Side-chain changes in a minibinder against a DUF1330 domain-containing protein

The target is a DUF1330 domain-containing protein with this sequence: MTKGIIIGLIKFTDKSAFIDDFASKVPLVIKKYGGAFILRQPKTHYSEGQSFDLHVVSEFNDIEDAKRMMESSEWKDLNEHRRKNSDTSSGSFMLLEGGDALAS

The starting minibinder has this sequence: SSLEEILKFLIDIYDKAEEKLNRLQFMLMLNDDDDEERKEILEEIKKIQARLEFLKKKIEKVKNEINN

Co-folded model of the target and the binder:
Amino acid sequence: MTKGIIIGLIKFTDKSAFIDDFASKVPLVIKKYGGAFILRQPKTHYSEGQSFDLHVVSEFNDIEDAKRMMESSEWKDLNEHRRKNSDTSSGSFMLLEGGDALAS
Amino acid sequence: SSLEEILKFLIDIYDKAEEKLNRLQFMLMLNDDDDEERKEILEEIKKIQARLEFLKKKIEKVKNEINN
């Protein structure tokens, strides 16, 4: 199995709506598909470039489970609240394979 | 059966309580130094954690009754 890593770098445009309509609900969906949070952190100890309000890393033991989650209507409906309540042109949201692509 | 309906109901209540816990934990993480508000949030978190533990035990008991 190849691990899946979701990275979220978030600038709030409506912090309370982001929490109420997305952030409070997303852990249940991630757990349903076998994922878990590695970190959810508002502050950095060092950064260069653009700053963000929230930094999120989650991990799935099998990247195919993360893909199934992201294709589901449950996730798509929930994710619209992330898009609506954060600056998606400045923020980032991505799914990556875990591991080191250079260590082959 | 009525046990399966009770189980579904308990799981729904558990999930809603977990959502509330997640909300409070996010509020605590993003709170800007209001010590009294932080204390109130922490007290509410403790209450919800106790409720989640109680519901977890109830759910397990019902699951065992279904399987017997």

Every structure and every effect on binding described here is a computed prediction, not a measurement.

The first design, F26→L, is predicted to bind far better than the start. In the binder's first helix, F26 lies against target I19, A23, R40 and L54. Leucine keeps I19 and A23, adds S24 and gives up R40 and L54. Nearby, binder N31 gains a hydrogen bond to target K15, while binder M29 and L30 lose their packing against target L54 and K15, respectively. The smaller hydrophobic side chain may let the helix settle more comfortably against the target. This becomes the running best, and L26 is carried forward.

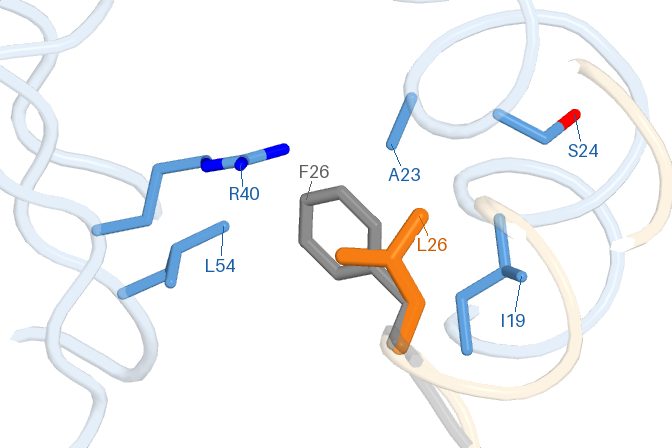
F26→L with the old side chain in gray, the new one in orange, and target I19, A23, S24, R40 and L54 in blue. Only one of the repeated predictions is pictured each time, with dashes for its possible hydrogen bonds; the text follows the consensus of the predictions, so the two can differ.

With R38→A, computed binding goes down sharply from the running best. The position is in the binder's second helix, and neither arginine nor alanine keeps a lasting contact with the target. Binder N31 loses its hydrogen bond to target K15, and binder L30 rests against that lysine instead. Arginine might help support the neighboring loop, but the contacts do not really explain so large a drop.

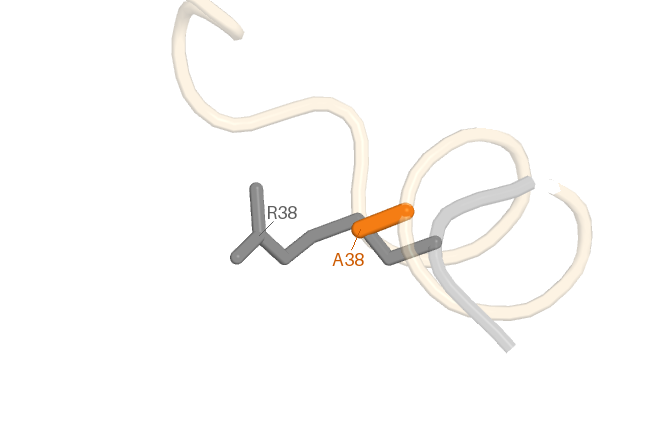
R38→A, with no target residue near enough to be drawn.

L30→D is predicted to weaken binding. Near the end of the first helix, leucine sits against target F12 and I19, and its backbone hydrogen-bonds to target K15. Aspartate trades these for a salt bridge with K15. Binder Q25 gains a hydrogen bond to target R40 and binder M29 reaches target F12 and K15, but binder N31 loses its bond to K15. The new contacts apparently do not make up for taking leucine off a hydrophobic patch.

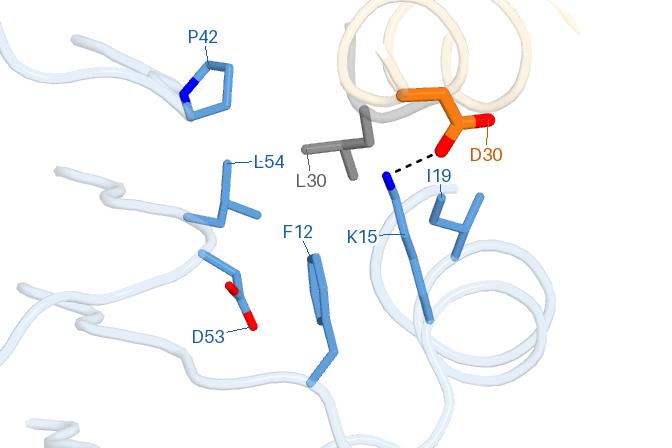
L30→D among target F12, K15, I19, P42, D53 and L54.

Predicted affinity falls with E18→T. This first-helix glutamate touches target L28 and forms a salt bridge with target K31. Threonine still meets L28 but has no charge to pair with the lysine. The lost pairing is a likely cause, and threonine's modest helix propensity may add to the cost.

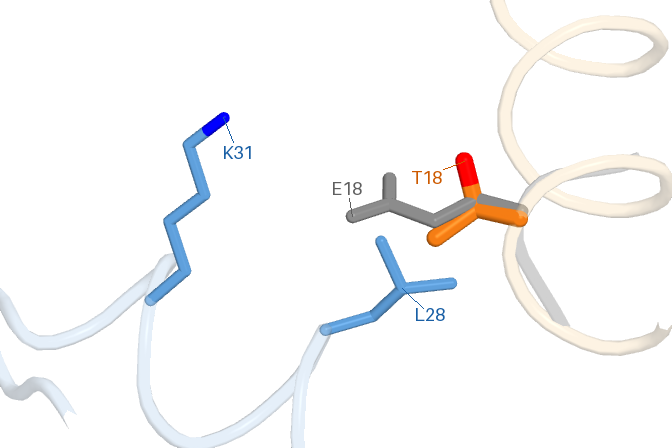
E18→T beside target L28 and K31.

The L30→R design is predicted to bind far worse. Leucine covers target F12 and I19 and has the backbone hydrogen bond to target K15, whereas the arginine variant cannot be placed reliably, so its contacts are uncertain. A plausible reading is that a positive charge suits neither the hydrophobic patch nor the lysine beside it. Both charged replacements fare worse than leucine, which stays.

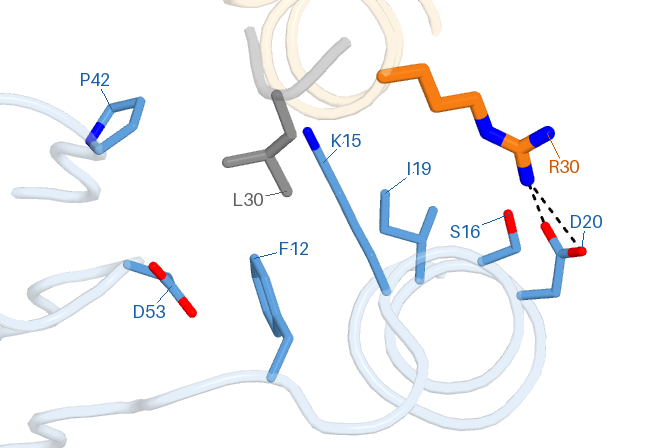
L30→R with target residues including F12, K15, I19, D20 and D53.

For N22→M, computed binding goes down. In the first helix, asparagine hydrogen-bonds to the backbone of target S24 and lies against S24 and P27. Methionine keeps that packing and extends to target R40, but its side chain cannot donate the hydrogen bond. Binder E18 also loses hold of target L28 and K31, which suggests that the longer side chain disturbs the fit a helical turn away.

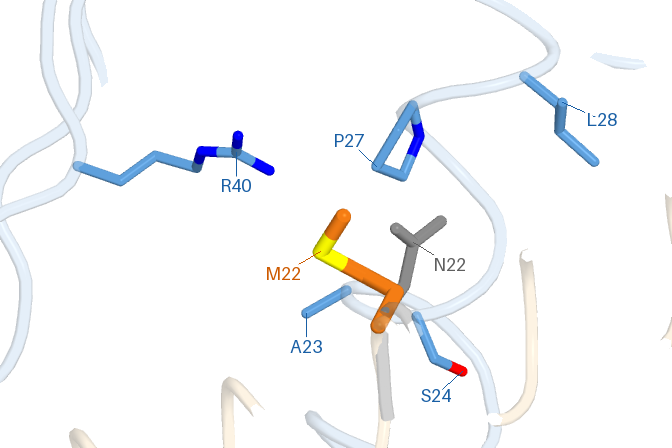
N22→M near target A23, S24, P27, L28 and R40.

E19→D is predicted to weaken binding greatly. The binder's glutamate, also in the first helix, rests along target S24 and K25. With aspartate, the modelled arrangement is too uncertain to read contacts from. Since the charge is unchanged, aspartate's smaller nonpolar surface or its poorer fit to a helix may be responsible.

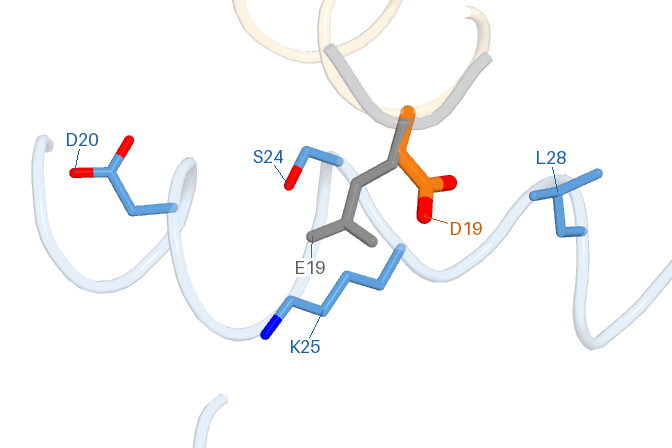
E19→D alongside target D20, S24, K25 and L28.

With N31→S, predicted affinity falls. The asparagine is in the loop after the binder's first helix, where it hydrogen-bonds to target K15. Serine only grazes the lysine. Its hydroxyl can accept a hydrogen bond in principle, but the side chain is probably too short to make this one.

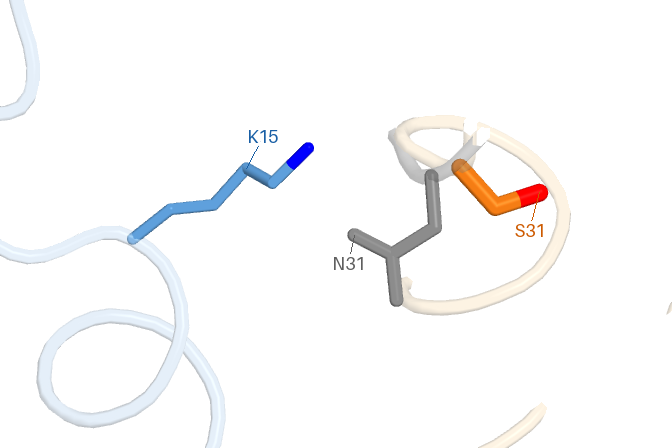
N31→S next to target K15.

R23→K leaves computed binding about the same. Arginine at this first-helix position forms a salt bridge with target D20, and so does lysine, so either positive group appears to serve. The running best keeps R23.

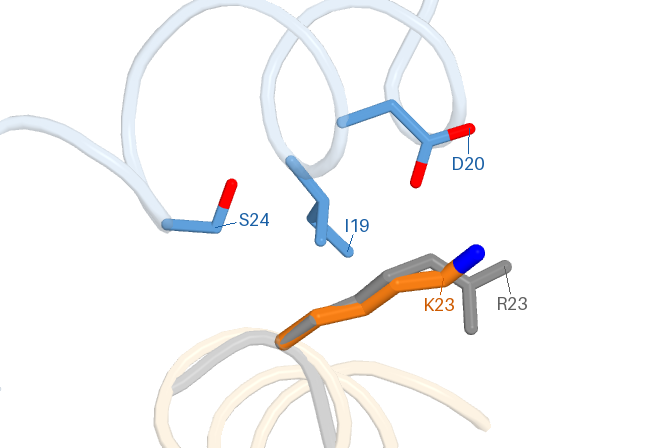
R23→K with target I19, D20 and S24.

The design with D15→W is predicted to bind worse. Aspartate, earlier in the first helix, sits against target L28. Tryptophan makes only glancing contact with that leucine despite its large nonpolar surface, and the salt bridge between binder E18 and target K31 disappears. The ring may be too bulky to settle at this end of the interface.

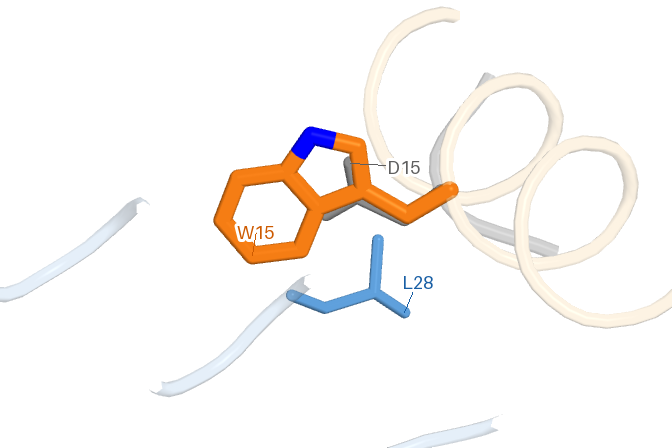
D15→W beside target L28.

Predicted affinity falls steeply with N22→Y. Tyrosine still meets target S24 and P27, but the hydrogen bond to the S24 backbone is gone, and binder E18 again separates from target L28 and K31. The losses match those with methionine. The larger penalty may reflect how much harder a rigid ring is to accommodate than a flexible chain.

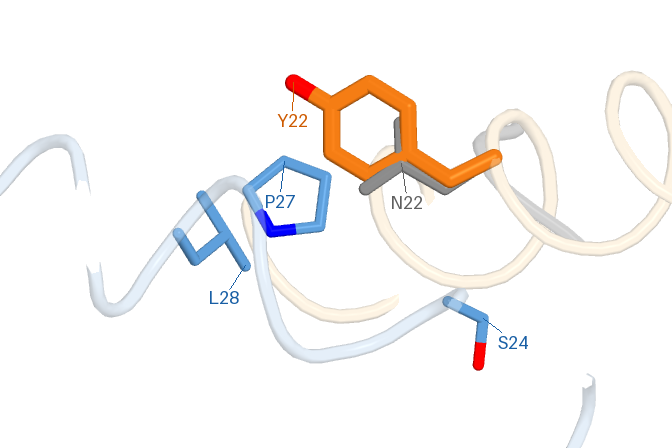
N22→Y near target S24, P27 and L28.

N22→W is predicted to bind far worse than the running best. Tryptophan loses both the packing and the hydrogen bond at target S24 and lies over target P27 and L28. Binder R23 gains contact with S24, while binder E18 loses target L28 and K31. Taken together, the replacements at position 22 suggest a tight site that favors a compact side chain able to bond to the target's backbone.

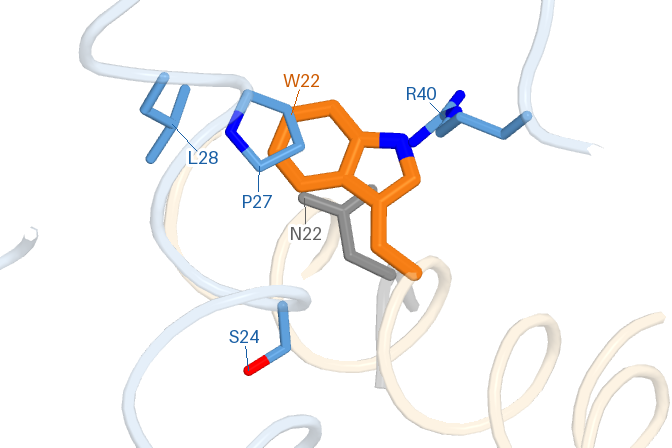
N22→W among target S24, P27, L28 and R40.

With E19→T, predicted affinity is essentially unchanged. Glutamate contacts target S24 and K25, and threonine keeps only S24. A negative charge therefore seems unnecessary here, and shortness alone is unlikely to explain the aspartate result. Threonine's methyl group may supply nonpolar surface that aspartate lacks. The change is not carried forward.

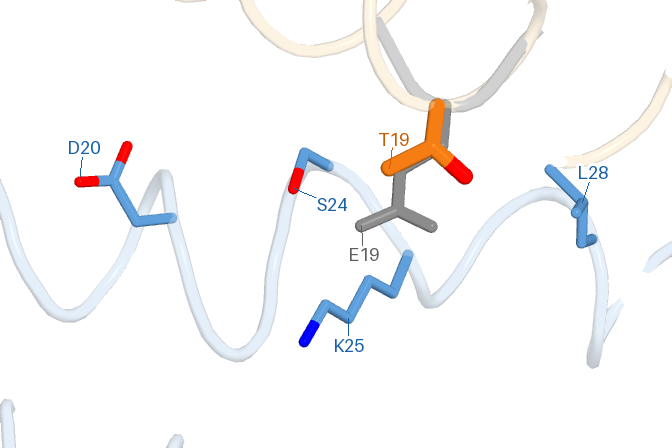
E19→T with target D20, S24, K25 and L28.

Computed binding goes down with E18→A. Glutamate reaches target L28 and K31, whereas alanine has no persistent contact with the target. A new contact between binder R23 and target S24 evidently does not compensate. As with threonine, the result points to a preference for glutamate's length and charge.

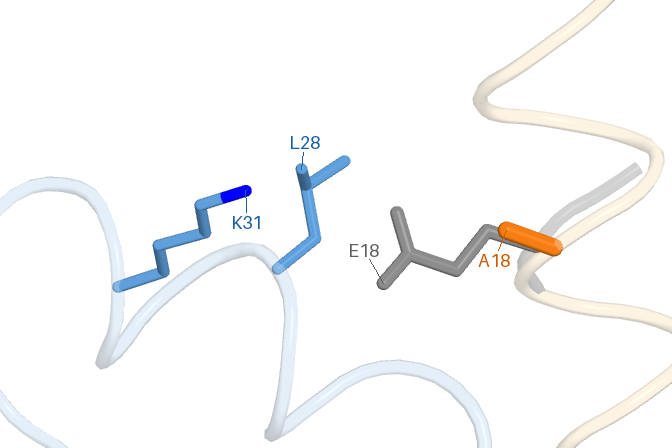
E18→A beside target L28 and K31.

L26→V is predicted to weaken binding by a large margin. Valine keeps leucine's contacts with target I19 and A23 but misses S24. Binder R23, M27 and M29 pick up target S24, I19 and L54, respectively, while binder D15 leaves target L28 and binder N31 loses its bond to target K15. Losses at both ends of the interface suggest that the helix shifts to accommodate the shorter, beta-branched residue. Leucine seems to fit a space for which phenylalanine is too large and valine too small.

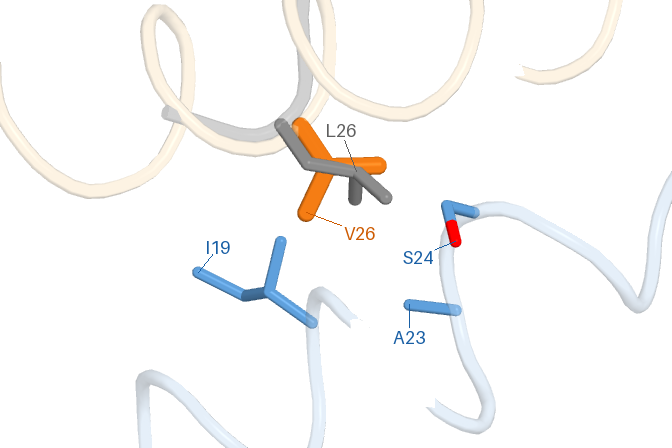
L26→V with target I19, A23 and S24.

With E19→I, predicted affinity rises. Isoleucine retains glutamate's contacts with target S24 and K25 and adds target L28, although binder N22 loses touch with target P27. A hydrophobic side chain probably suits the leucine and the hydrocarbon stem of the lysine. That reading fits the whole series at this position, with isoleucine ahead, threonine and glutamate about level, and aspartate far behind. This design becomes the running best, carrying I19 along with L26.

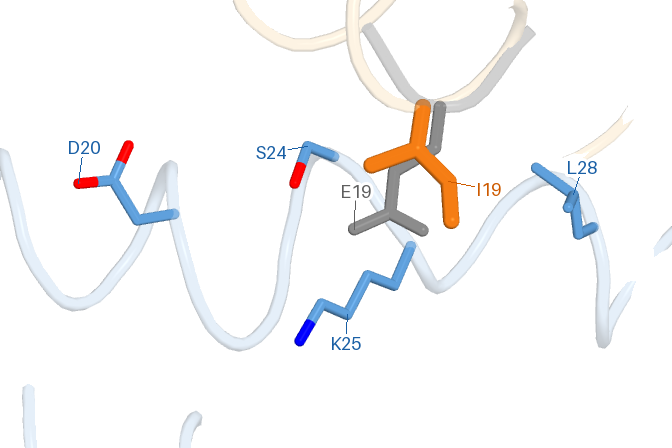
E19→I alongside target D20, S24, K25 and L28.

I11→T is predicted to bind about as well as the new running best. Neither isoleucine nor threonine at this first-helix position stays in contact with the target, which is consistent with the lack of effect. The binder keeps I11.

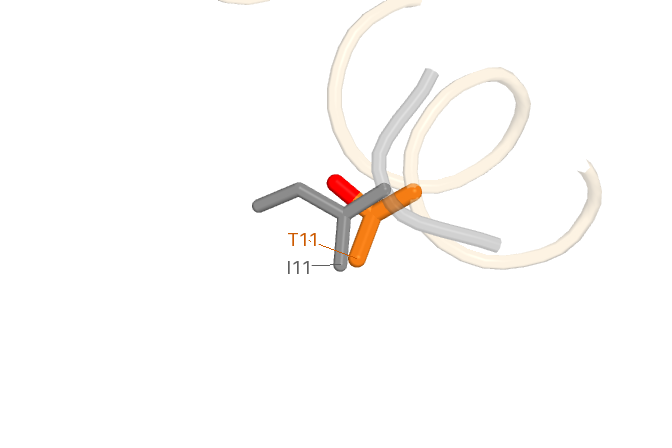
I11→T, with no target residue close enough to appear.

The best design overall is E19→I/F26→L, which has a confidently modelled interface and is predicted to bind far better than the start. Its sequence is: SSLEEILKFLIDIYDKAEIKLNRLQLMLMLNDDDDEERKEILEEIKKIQARLEFLKKKIEKVKNEINN

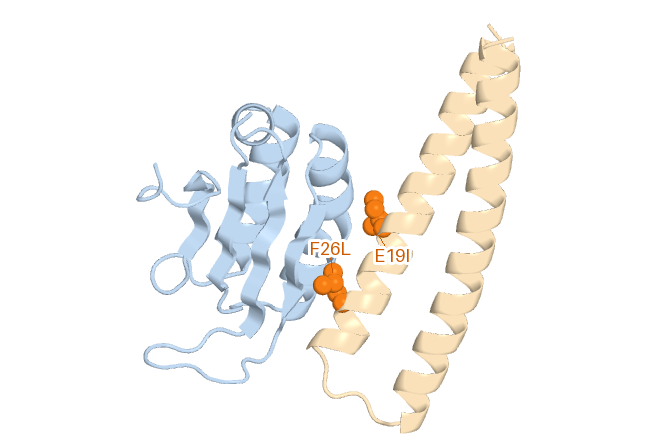
The whole final complex, with the target in pale blue, the binder in pale orange and the side chains from E19→I/F26→L as orange spheres.

The predictions favor a binder helix that presents medium-sized hydrophobic side chains to this target. Leucine at binder position 26 fits against target I19, A23 and S24, and leucine at 30 covers target F12 and I19. Isoleucine at binder position 19 spans target S24, K25 and L28. Binder M29 also contacts target P42, though no design tests a replacement there.

Around these, the predictions favor polar residues with suitable reach: asparagine at binder position 22 for the backbone of target S24, and asparagine at 31 for target K15. Binder D15 and E18 both lie against target L28 and do better than the replacements tried, although the salt bridge from E18 to target K31 is not among the final design's contacts. Arginine and lysine serve about equally at binder position 23, and binder R38 is worth keeping even without a direct contact.

The changes to avoid in the binder, as far as these predictions go, are larger side chains at 22, tryptophan at 15, a charge of either sign at 30, phenylalanine or valine at 26, aspartate at 19, and shorter side chains at 18 and 31.